# Mutations in a minibinder against a bacterial pyridoxal phosphate homeostasis protein

The surface covered by the binder on this bacterial pyridoxal phosphate homeostasis protein consisted of two helical stretches and the loops beside them. It was largely polar, with lysines, an arginine and several acidic residues surrounding a few hydrophobic side chains. Every structure and every effect on binding described here came from calculation rather than experiment.

Target sequence: MDIKENLTKFTEKIPSNVQLIAVSKTRTIEEMEEAYEFGIRKFGENKVQEIIRKFDEFHQEVEWHLIGHLQTNKVKYIVDKVHLIQSLDSIKLLKEIEKVYGKHNKIANTLIQVNIGREEQKYGILEEELDELIEAIEACNNVNVLGIMTIIPKGTEEECRKYFSKTHKLFCELKEKKFKNIKMDILSMGMSGDYEIAIEEGSNMVRIGQGIFGKRLYK

Starting binder sequence: DILDELIAIARQMQEEAIEETYENDDDNGYGDGIKTPAAQRAFERVVFYQNIVDALKELKRRQQQ

Co-folded model of the target and the binder:
Amino acid sequence: MDIKENLTKFTEKIPSNVQLIAVSKTRTIEEMEEAYEFGIRKFGENKVQEIIRKFDEFHQEVEWHLIGHLQTNKVKYIVDKVHLIQSLDSIKLLKEIEKVYGKHNKIANTLIQVNIGREEQKYGILEEELDELIEAIEACNNVNVLGIMTIIPKGTEEECRKYFSKTHKLFCELKEKKFKNIKMDILSMGMSGDYEIAIEEGSNMVRIGQGIFGKRLYK
Amino acid sequence: DILDELIAIARQMQEEAIEETYENDDDNGYGDGIKTPAAQRAFERVVFYQNIVDALKELKRRQQQ
């Protein structure tokens, strides 16, 4: 797999107003160097332990995004390493972020993760839980919310478009409101198999892993 | 340089601990917190080796003054 060739294809298709996050989970530093040489500066990781190592070993100019579920007991390890937490999905996590970042005199930048498909085995809040979470966010001093993130169910192009459209509608509704700690700037949705549809439906941040780095070789 | 060699060794051991967090994680990578006691112990080793690397880098910085 030629990582730079793959990146060329994606950057030709992605409008200039859409941010590309290179999902580097399980990728080697050497693979990530290819993307960095191409010009990628925004990398997404699912696991805190990979960020701990990669932050220290990889380029300091990189903006790290945590795109996987964040356990409350791991918040302390990312305070000085992560540019954006895309996975804010509970009041319990919000309170831990507020406490830990407050202790360090830092402000966390986050996205609310919405379980738009209402899948019981997936992370993210349900739409009806938003008001309570927003109220809690507005009481914080150390947390900014810069938008929303979703991971949609697998499905047909029509099903994917439905979920992206629904998420975009929610994003726009929140954008019309005035908040202390919330500004709807980022709509993070769309991955290697559906990013074109996501962009058509209003995404301005896509998360591409396999499309850039190739299929993972298992065993 | 002995400090650079020690840092590389600590990094290798850290990478092994990271792999153990995946081997003992039953969540297949999505959203993934560390779910089992074995994976949690491996995570604690990742942190431990990062502390070792930090200390070696500080020692290296002091020797360059």
């Amino acid at each position: 797999m030629d990582i730079k060739e793959n990146l060329t294809k994606f950057t030709e298709k992605i409008p200039s107003n859409v941010q590309l996050i290179a999902v580097s989970k399980t990728r080697t530093i050497e693979e990530m160097e290819e993307a960095y040489e191409f010009g990628i500066r925004k990398f997404g990781e699912n696991k805190v332990q990979e960020i701990i190592r990669k932050f220290d070993e990889f380029h300091q100019e990189v903006e790290w995004h945590l795109i996987g579920h964040l356990q409350t007991n791991k918040v302390k390890y990312i305070v000085d390493k992560v540019h954006l937490i895309q996975s804010l999905d509970s009041i319990k996590l919000l309170k831990e972020i507020e406490k830990v970042y407050g202790k360090h005199n830092k402000i966390a930048n986050t996205l609310i993760q919405v379980n738009i498909g209402r899948e019981e085995q997936k992370y993210g809040i349900l739409e009806e839980e938003l008001d309570e979470l927003i109220e809690a966010i507005e009481a914080c001093n150390n947390v900014n919310v810069l938008g929303i993130m979703t991971i949609i169910p697998k499905g047909t192009e029509e099903e994917c478009r439905k979920y992206f459209s629904k998420t975009h509608k929610l994003f726009c509704e929140l954008k019309e409101k005035k908040f202390k700690n919330i500004k709807m700037d980022i709509l993070s949705m769309g991955m290697s198999g559906d990013y074109e549809i996501a962009i058509e439906e209003g995404s301005n941040m896509v998360r591409i892993g396999q499309g850039i780095f190739g299929k993972r070789l298992y065993k | 340089d002995i400090l650079d060699e020690l840092i590389a060794i600590a990094r290798q051991m850290q990478e092994e601990a990271i792999e153990e967090t995946y081997e003992n994680d039953d969540d297949n990578g999505y959203g993934d917190g560390i779910k089992t006691p074995a994976a949690q112990r491996a995570f604690e080793r990742v942190v431990f080796y990062q502390n070792i690397v930090d200390a070696l880098k500080e020692l290296k910085r002091r020797q360059q003054q």

The 65-residue binder had two helices joined by a long loop. Its first helix lay against target Q49, E50 and R53, its loop reached target K47, Q71 and Y123, and its second helix met target I52 and Y77. Each mutant was made from the best design so far, the incumbent, and compared with it.

## R11->Q

The mutation R11->Q, in the first helix, caused a large predicted loss of binding. The arginine had formed a salt bridge with target D56, which neutral glutamine cannot do. The mutant could not be placed reliably on the target, so the importance of that charge was only an inference.

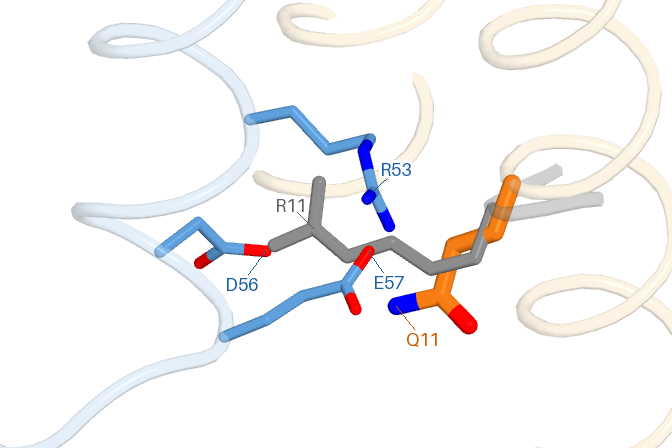
R11->Q, with the old side chain in gray, the new one in orange, and target R53, D56 and E57 in blue. Only one of the repeated predictions is pictured each time, with dashes for its possible hydrogen bonds; only those that persist from model to model count as bonds in the text.

## D26->P

Predicted affinity rose with the loop mutation D26->P, and this mutant became the incumbent. The aspartate had made no consistent contact, and proline only grazed target K47. Its neighbours, however, gained interactions: the binder's D25 backbone hydrogen-bonded to target K47, binder D27 packed against target K25, and binder Y30 hydrogen-bonded to target K122. Proline restricts the backbone and may have favored a loop shape that suited these lysines.

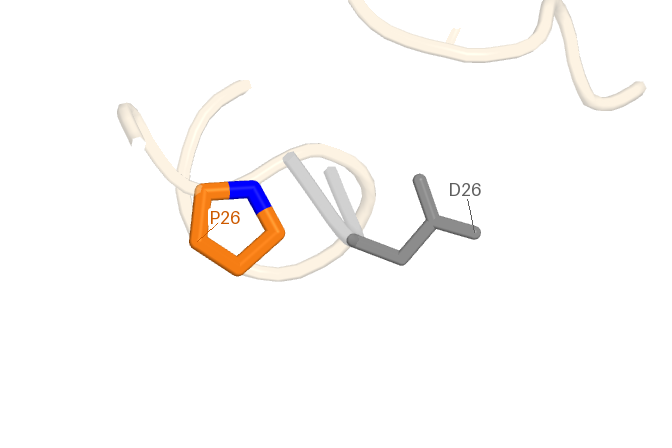
D26->P, with the old binder superimposed on the new pose and no target residue near enough to draw.

## D27->N

The D27->N mutant was expected to be a much weaker binder. From the loop, the aspartate had rested against target K25, formed a salt bridge with it and hydrogen-bonded to target N46. Asparagine held no steady contact. Binder D25, D32 and G33 also lost backbone hydrogen bonds to the target, although G31 gained one. Since the two side chains are similar in size, the result suggested that the carboxylate anchored the loop.

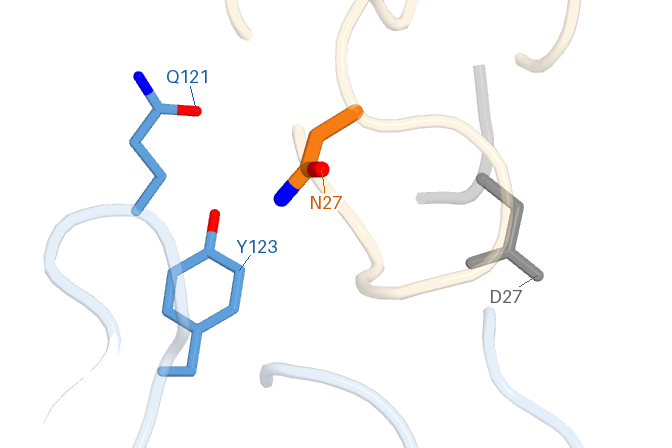
D27->N near target Q121 and Y123, with the old binder superimposed on the new pose.

## Q14->D

Computed binding went down sharply with Q14->D. The glutamine, in the first helix, had packed against target R53, whereas the mutant yielded no dependable model of the complex. An acid beside an arginine might look attractive, but aspartate is shorter and a poorer helix former, and either property could have been responsible.

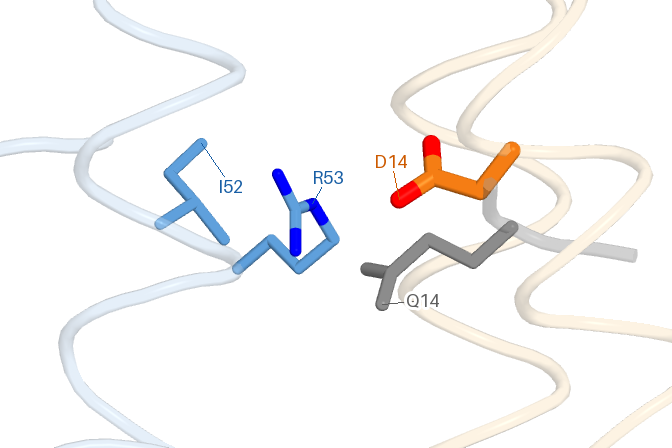
Q14->D beside target I52 and R53.

## R11->E

The charge reversal R11->E was predicted to be strongly deleterious. In the incumbent, the arginine formed salt bridges with target D56 and E57 and also lay against E57. The mutant's binding position was uncertain, but glutamate would plausibly have been repelled by this acidic pair.

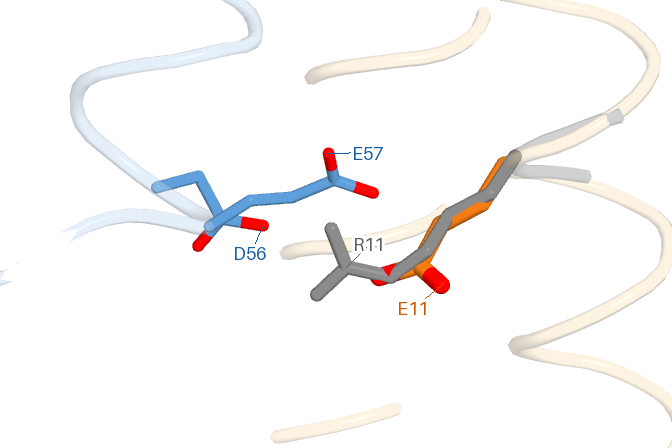
R11->E beside target D56 and E57, with the mutant superimposed on the earlier design's pose.

## D54->K

The charge reversal D54->K, in the second helix, brought a predicted gain and joined D26->P in the incumbent. The aspartate had sat near the like charge of target D56, so relief of repulsion was a possible cause, although the lysine itself lay near target K81. Binder D27 gained packing against target N46, as did binder K35 against target N73. Meanwhile, target D56 lost its salt bridges to binder R11 and K57 and its packing with binder Q50. No single contact in this exchange clearly explained the gain.

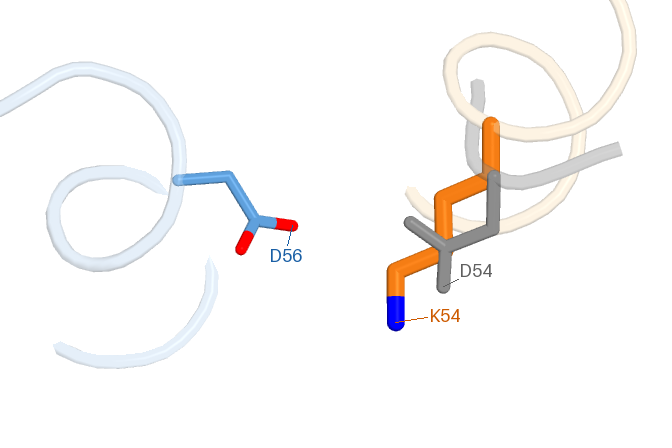
D54->K beside target D56.

## R11->Q revisited

When R11->Q was made in the new incumbent, predicted affinity fell steeply. Here the arginine had packed against target E57 and formed a salt bridge with it, while glutamine scarcely reached that residue. Packing was also lost between binder I18 and target Q49, and between binder D27 and target N46. All the mutants at position 11 were consistent with a need for a long, positive side chain.

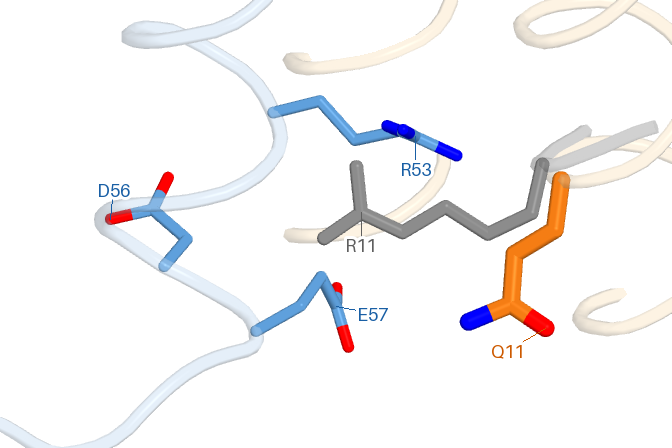
R11->Q with target R53, D56 and E57.

## K35->A

Shortening a loop side chain by K35->A gave a predicted loss. The lysine had leaned on target N73, whereas alanine merely brushed target Q71. Elsewhere, binder R11 came to pack against the like-charged target R53. The missing contact with N73 was a plausible cause, since lysine offers a long hydrocarbon stem as well as a charge.

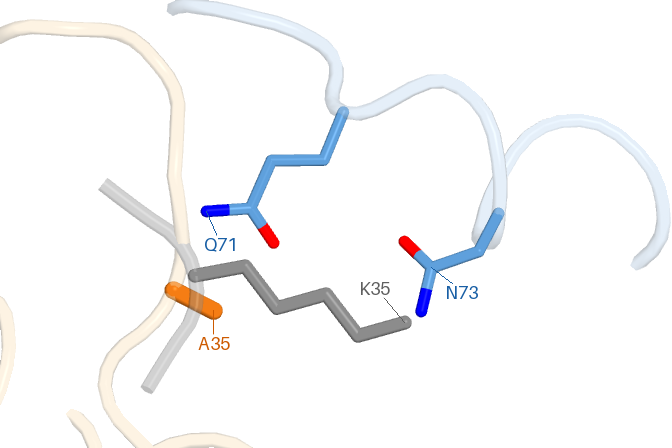
K35->A beside target Q71 and N73.

## G33->Y

With G33->Y, also in the loop, computed binding went down. Glycine's backbone hydrogen bond to target Q71 gave way to tyrosine packing against target Y123. Binder G31 and D32 gained contacts around target K47, but D32 lost its backbone bond to target Y123, and binder D27 and K35 lost packing. The ring's new contact apparently did not repay the rearrangement around it.

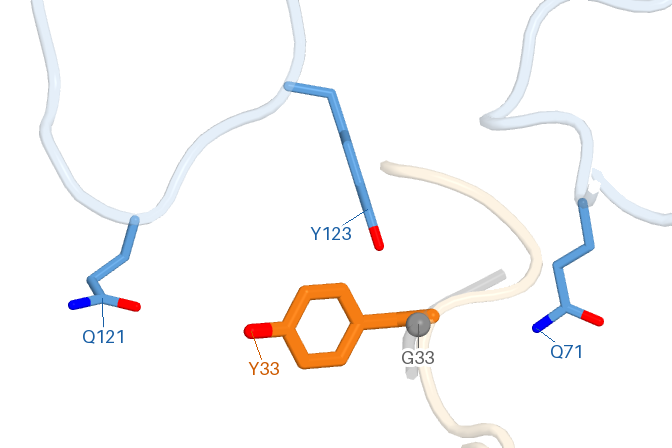
G33->Y with target Q71, Q121 and Y123.

## G31->R

A large predicted loss followed the loop mutation G31->R. Glycine had made only glancing contact with target N46, K47, G68 and H69. Arginine instead lay along target Q121, K122 and Y123, with hydrogen bonds to the backbone there. Binder Y30 gained packing against target Q121 but gave up its bonds to target H69 and K122 and its contact with target I151. Glycine's small size had probably allowed the loop to seat its neighbouring tyrosine.

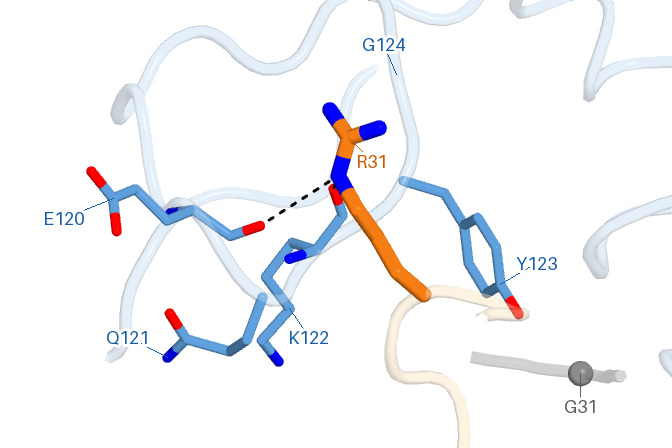
G31->R beside target E120 through G124, with the old binder superimposed on the new pose.

## I34->F

The loop mutant I34->F was expected to be a far weaker binder. Isoleucine had lightly touched target Q71 and Y123, while phenylalanine packed against target N73 and K74. These contacts did not explain the loss.

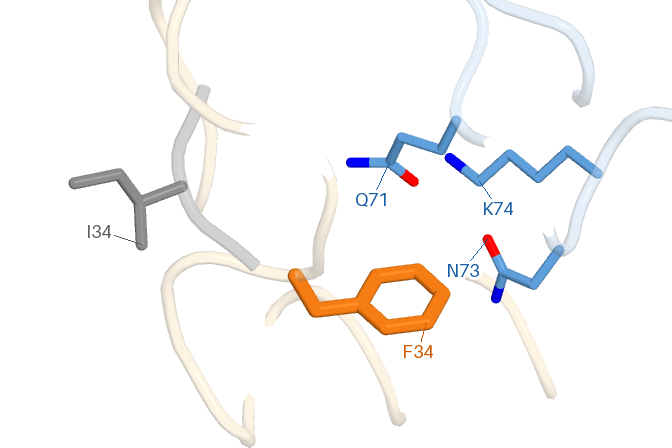
I34->F near target Q71, N73 and K74, with the old binder superimposed on the new pose.

## D27->E

Predicted affinity fell sharply with D27->E. Glutamate kept both the salt bridge to target K25 and the hydrogen bond to target N46, losing only the packing against N46. That difference seemed small for so large an effect. Charge alone appeared insufficient, and the extra methylene may have strained the fit of the loop.

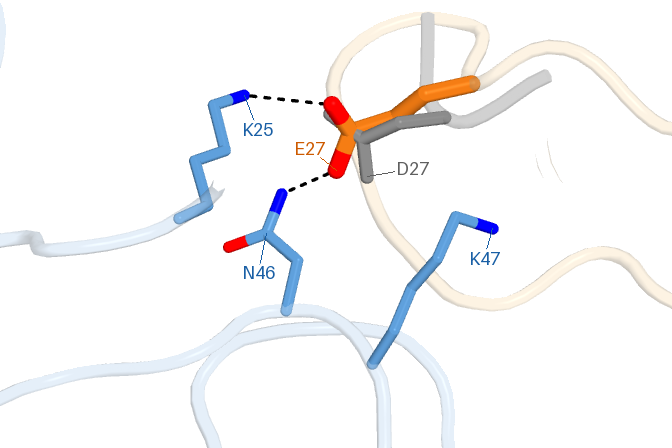
D27->E with target K25, N46 and K47.

## Y22->W

Enlarging an aromatic residue of the first helix by Y22->W was predicted to be highly deleterious. Tyrosine had nestled against target T26, K47 and E50 and hydrogen-bonded to E50. No trustworthy bound arrangement emerged for the mutant. Tryptophan lacks the hydroxyl and may also have been too bulky for the site.

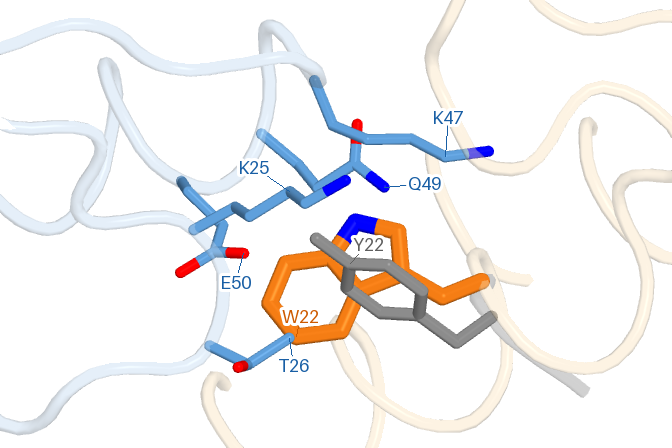
Y22->W among target K25, T26, K47, Q49 and E50, with the mutant superimposed on the earlier design's pose.

## E15->D

Computed binding went up with E15->D, in the first helix, and the mutation was carried forward. Glutamate had both packed against target R53 and formed a salt bridge with it, while aspartate kept only the bridge. Binder R11 also came close to the like charge of R53. The contacts offered no clear reason for the gain, although a shorter side chain may sacrifice less freedom in forming an ion pair.

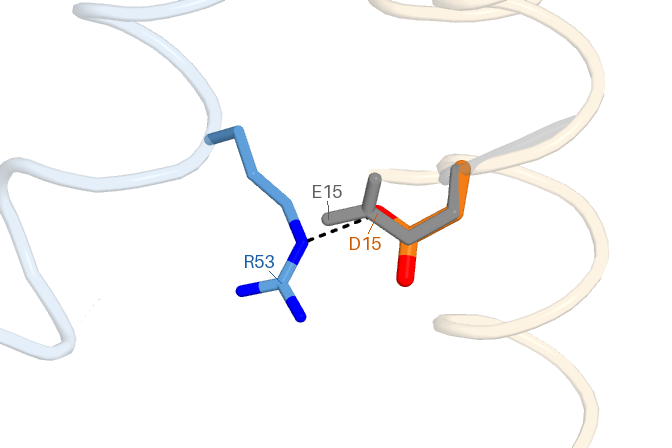
E15->D beside target R53.

## D27->N revisited

In the updated incumbent, D27->N produced a predicted loss. The aspartate's interactions with target K25 and N46 were replaced by a hydrogen bond from asparagine to target Y123. Binder D32 gained a bond to target Q49, but binder D25 lost its backbone bond to target K47, and binder Y30 lost its bond to target K122 and its packing against Y123. Removing the charge again seemed to unsettle the loop.

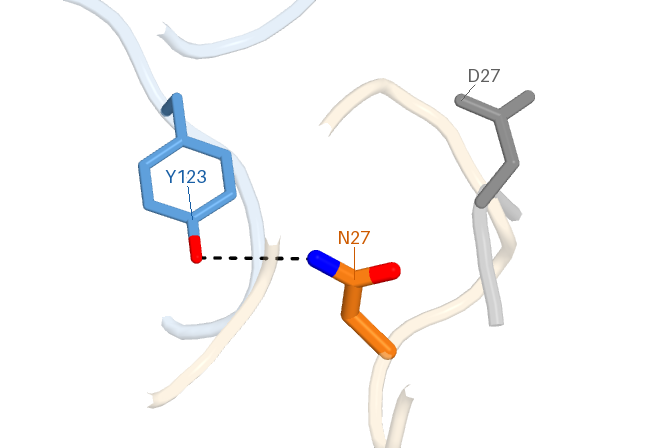
D27->N near target Y123, with the old binder superimposed on the new pose.

## E15->D/D26->P/D54->K

The best design overall carried E15->D/D26->P/D54->K. It was expected to be a much stronger binder than the starting design, and its interface was modelled with confidence.

Final binder sequence: DILDELIAIARQMQDEAIEETYENDPDNGYGDGIKTPAAQRAFERVVFYQNIVKALKELKRRQQQ

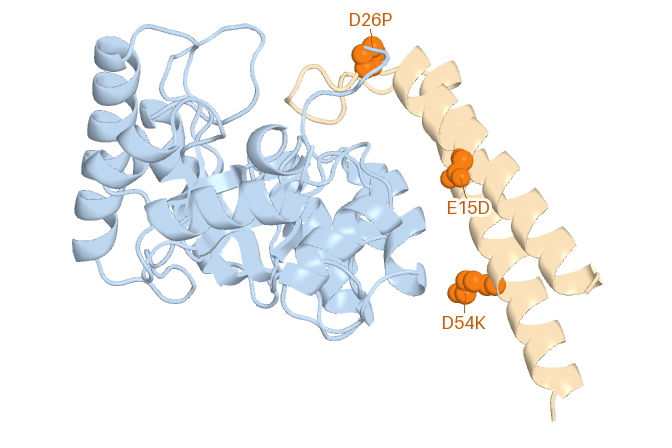
The final complex, with the target in pale blue, the binder in pale orange and the side chains from E15->D/D26->P/D54->K as orange spheres.

## What the target wanted from a binder

On the binder's first helix, the predictions favored arginine at position 11 for target E57, glutamine at 14 and a short acid at 15 for target R53, and tyrosine at 22 among target T26, K47 and E50. On the second helix, they preferred lysine to aspartate at 54. Binder I18, T21 and V46 covered target Q49, and binder F43 lay among target V48, Q49, I52, K74 and Y77, although no mutant tested these positions.

In the binder's loop, the predictions favored proline at 26, specifically aspartate at 27 for target K25 and N46, glycines at 31 and 33, isoleucine at 34 and lysine at 35. This loop placed binder Y30 against target K122, Y123 and I151, and presented binder D25 and D32 to target lysines. The predictions argued against removing the charge at 11 or 27, lengthening the acid at 27, shortening the side chain at 14 or 35, and adding bulk at 22, 31, 33 or 34, even where the larger residue made new contacts of its own.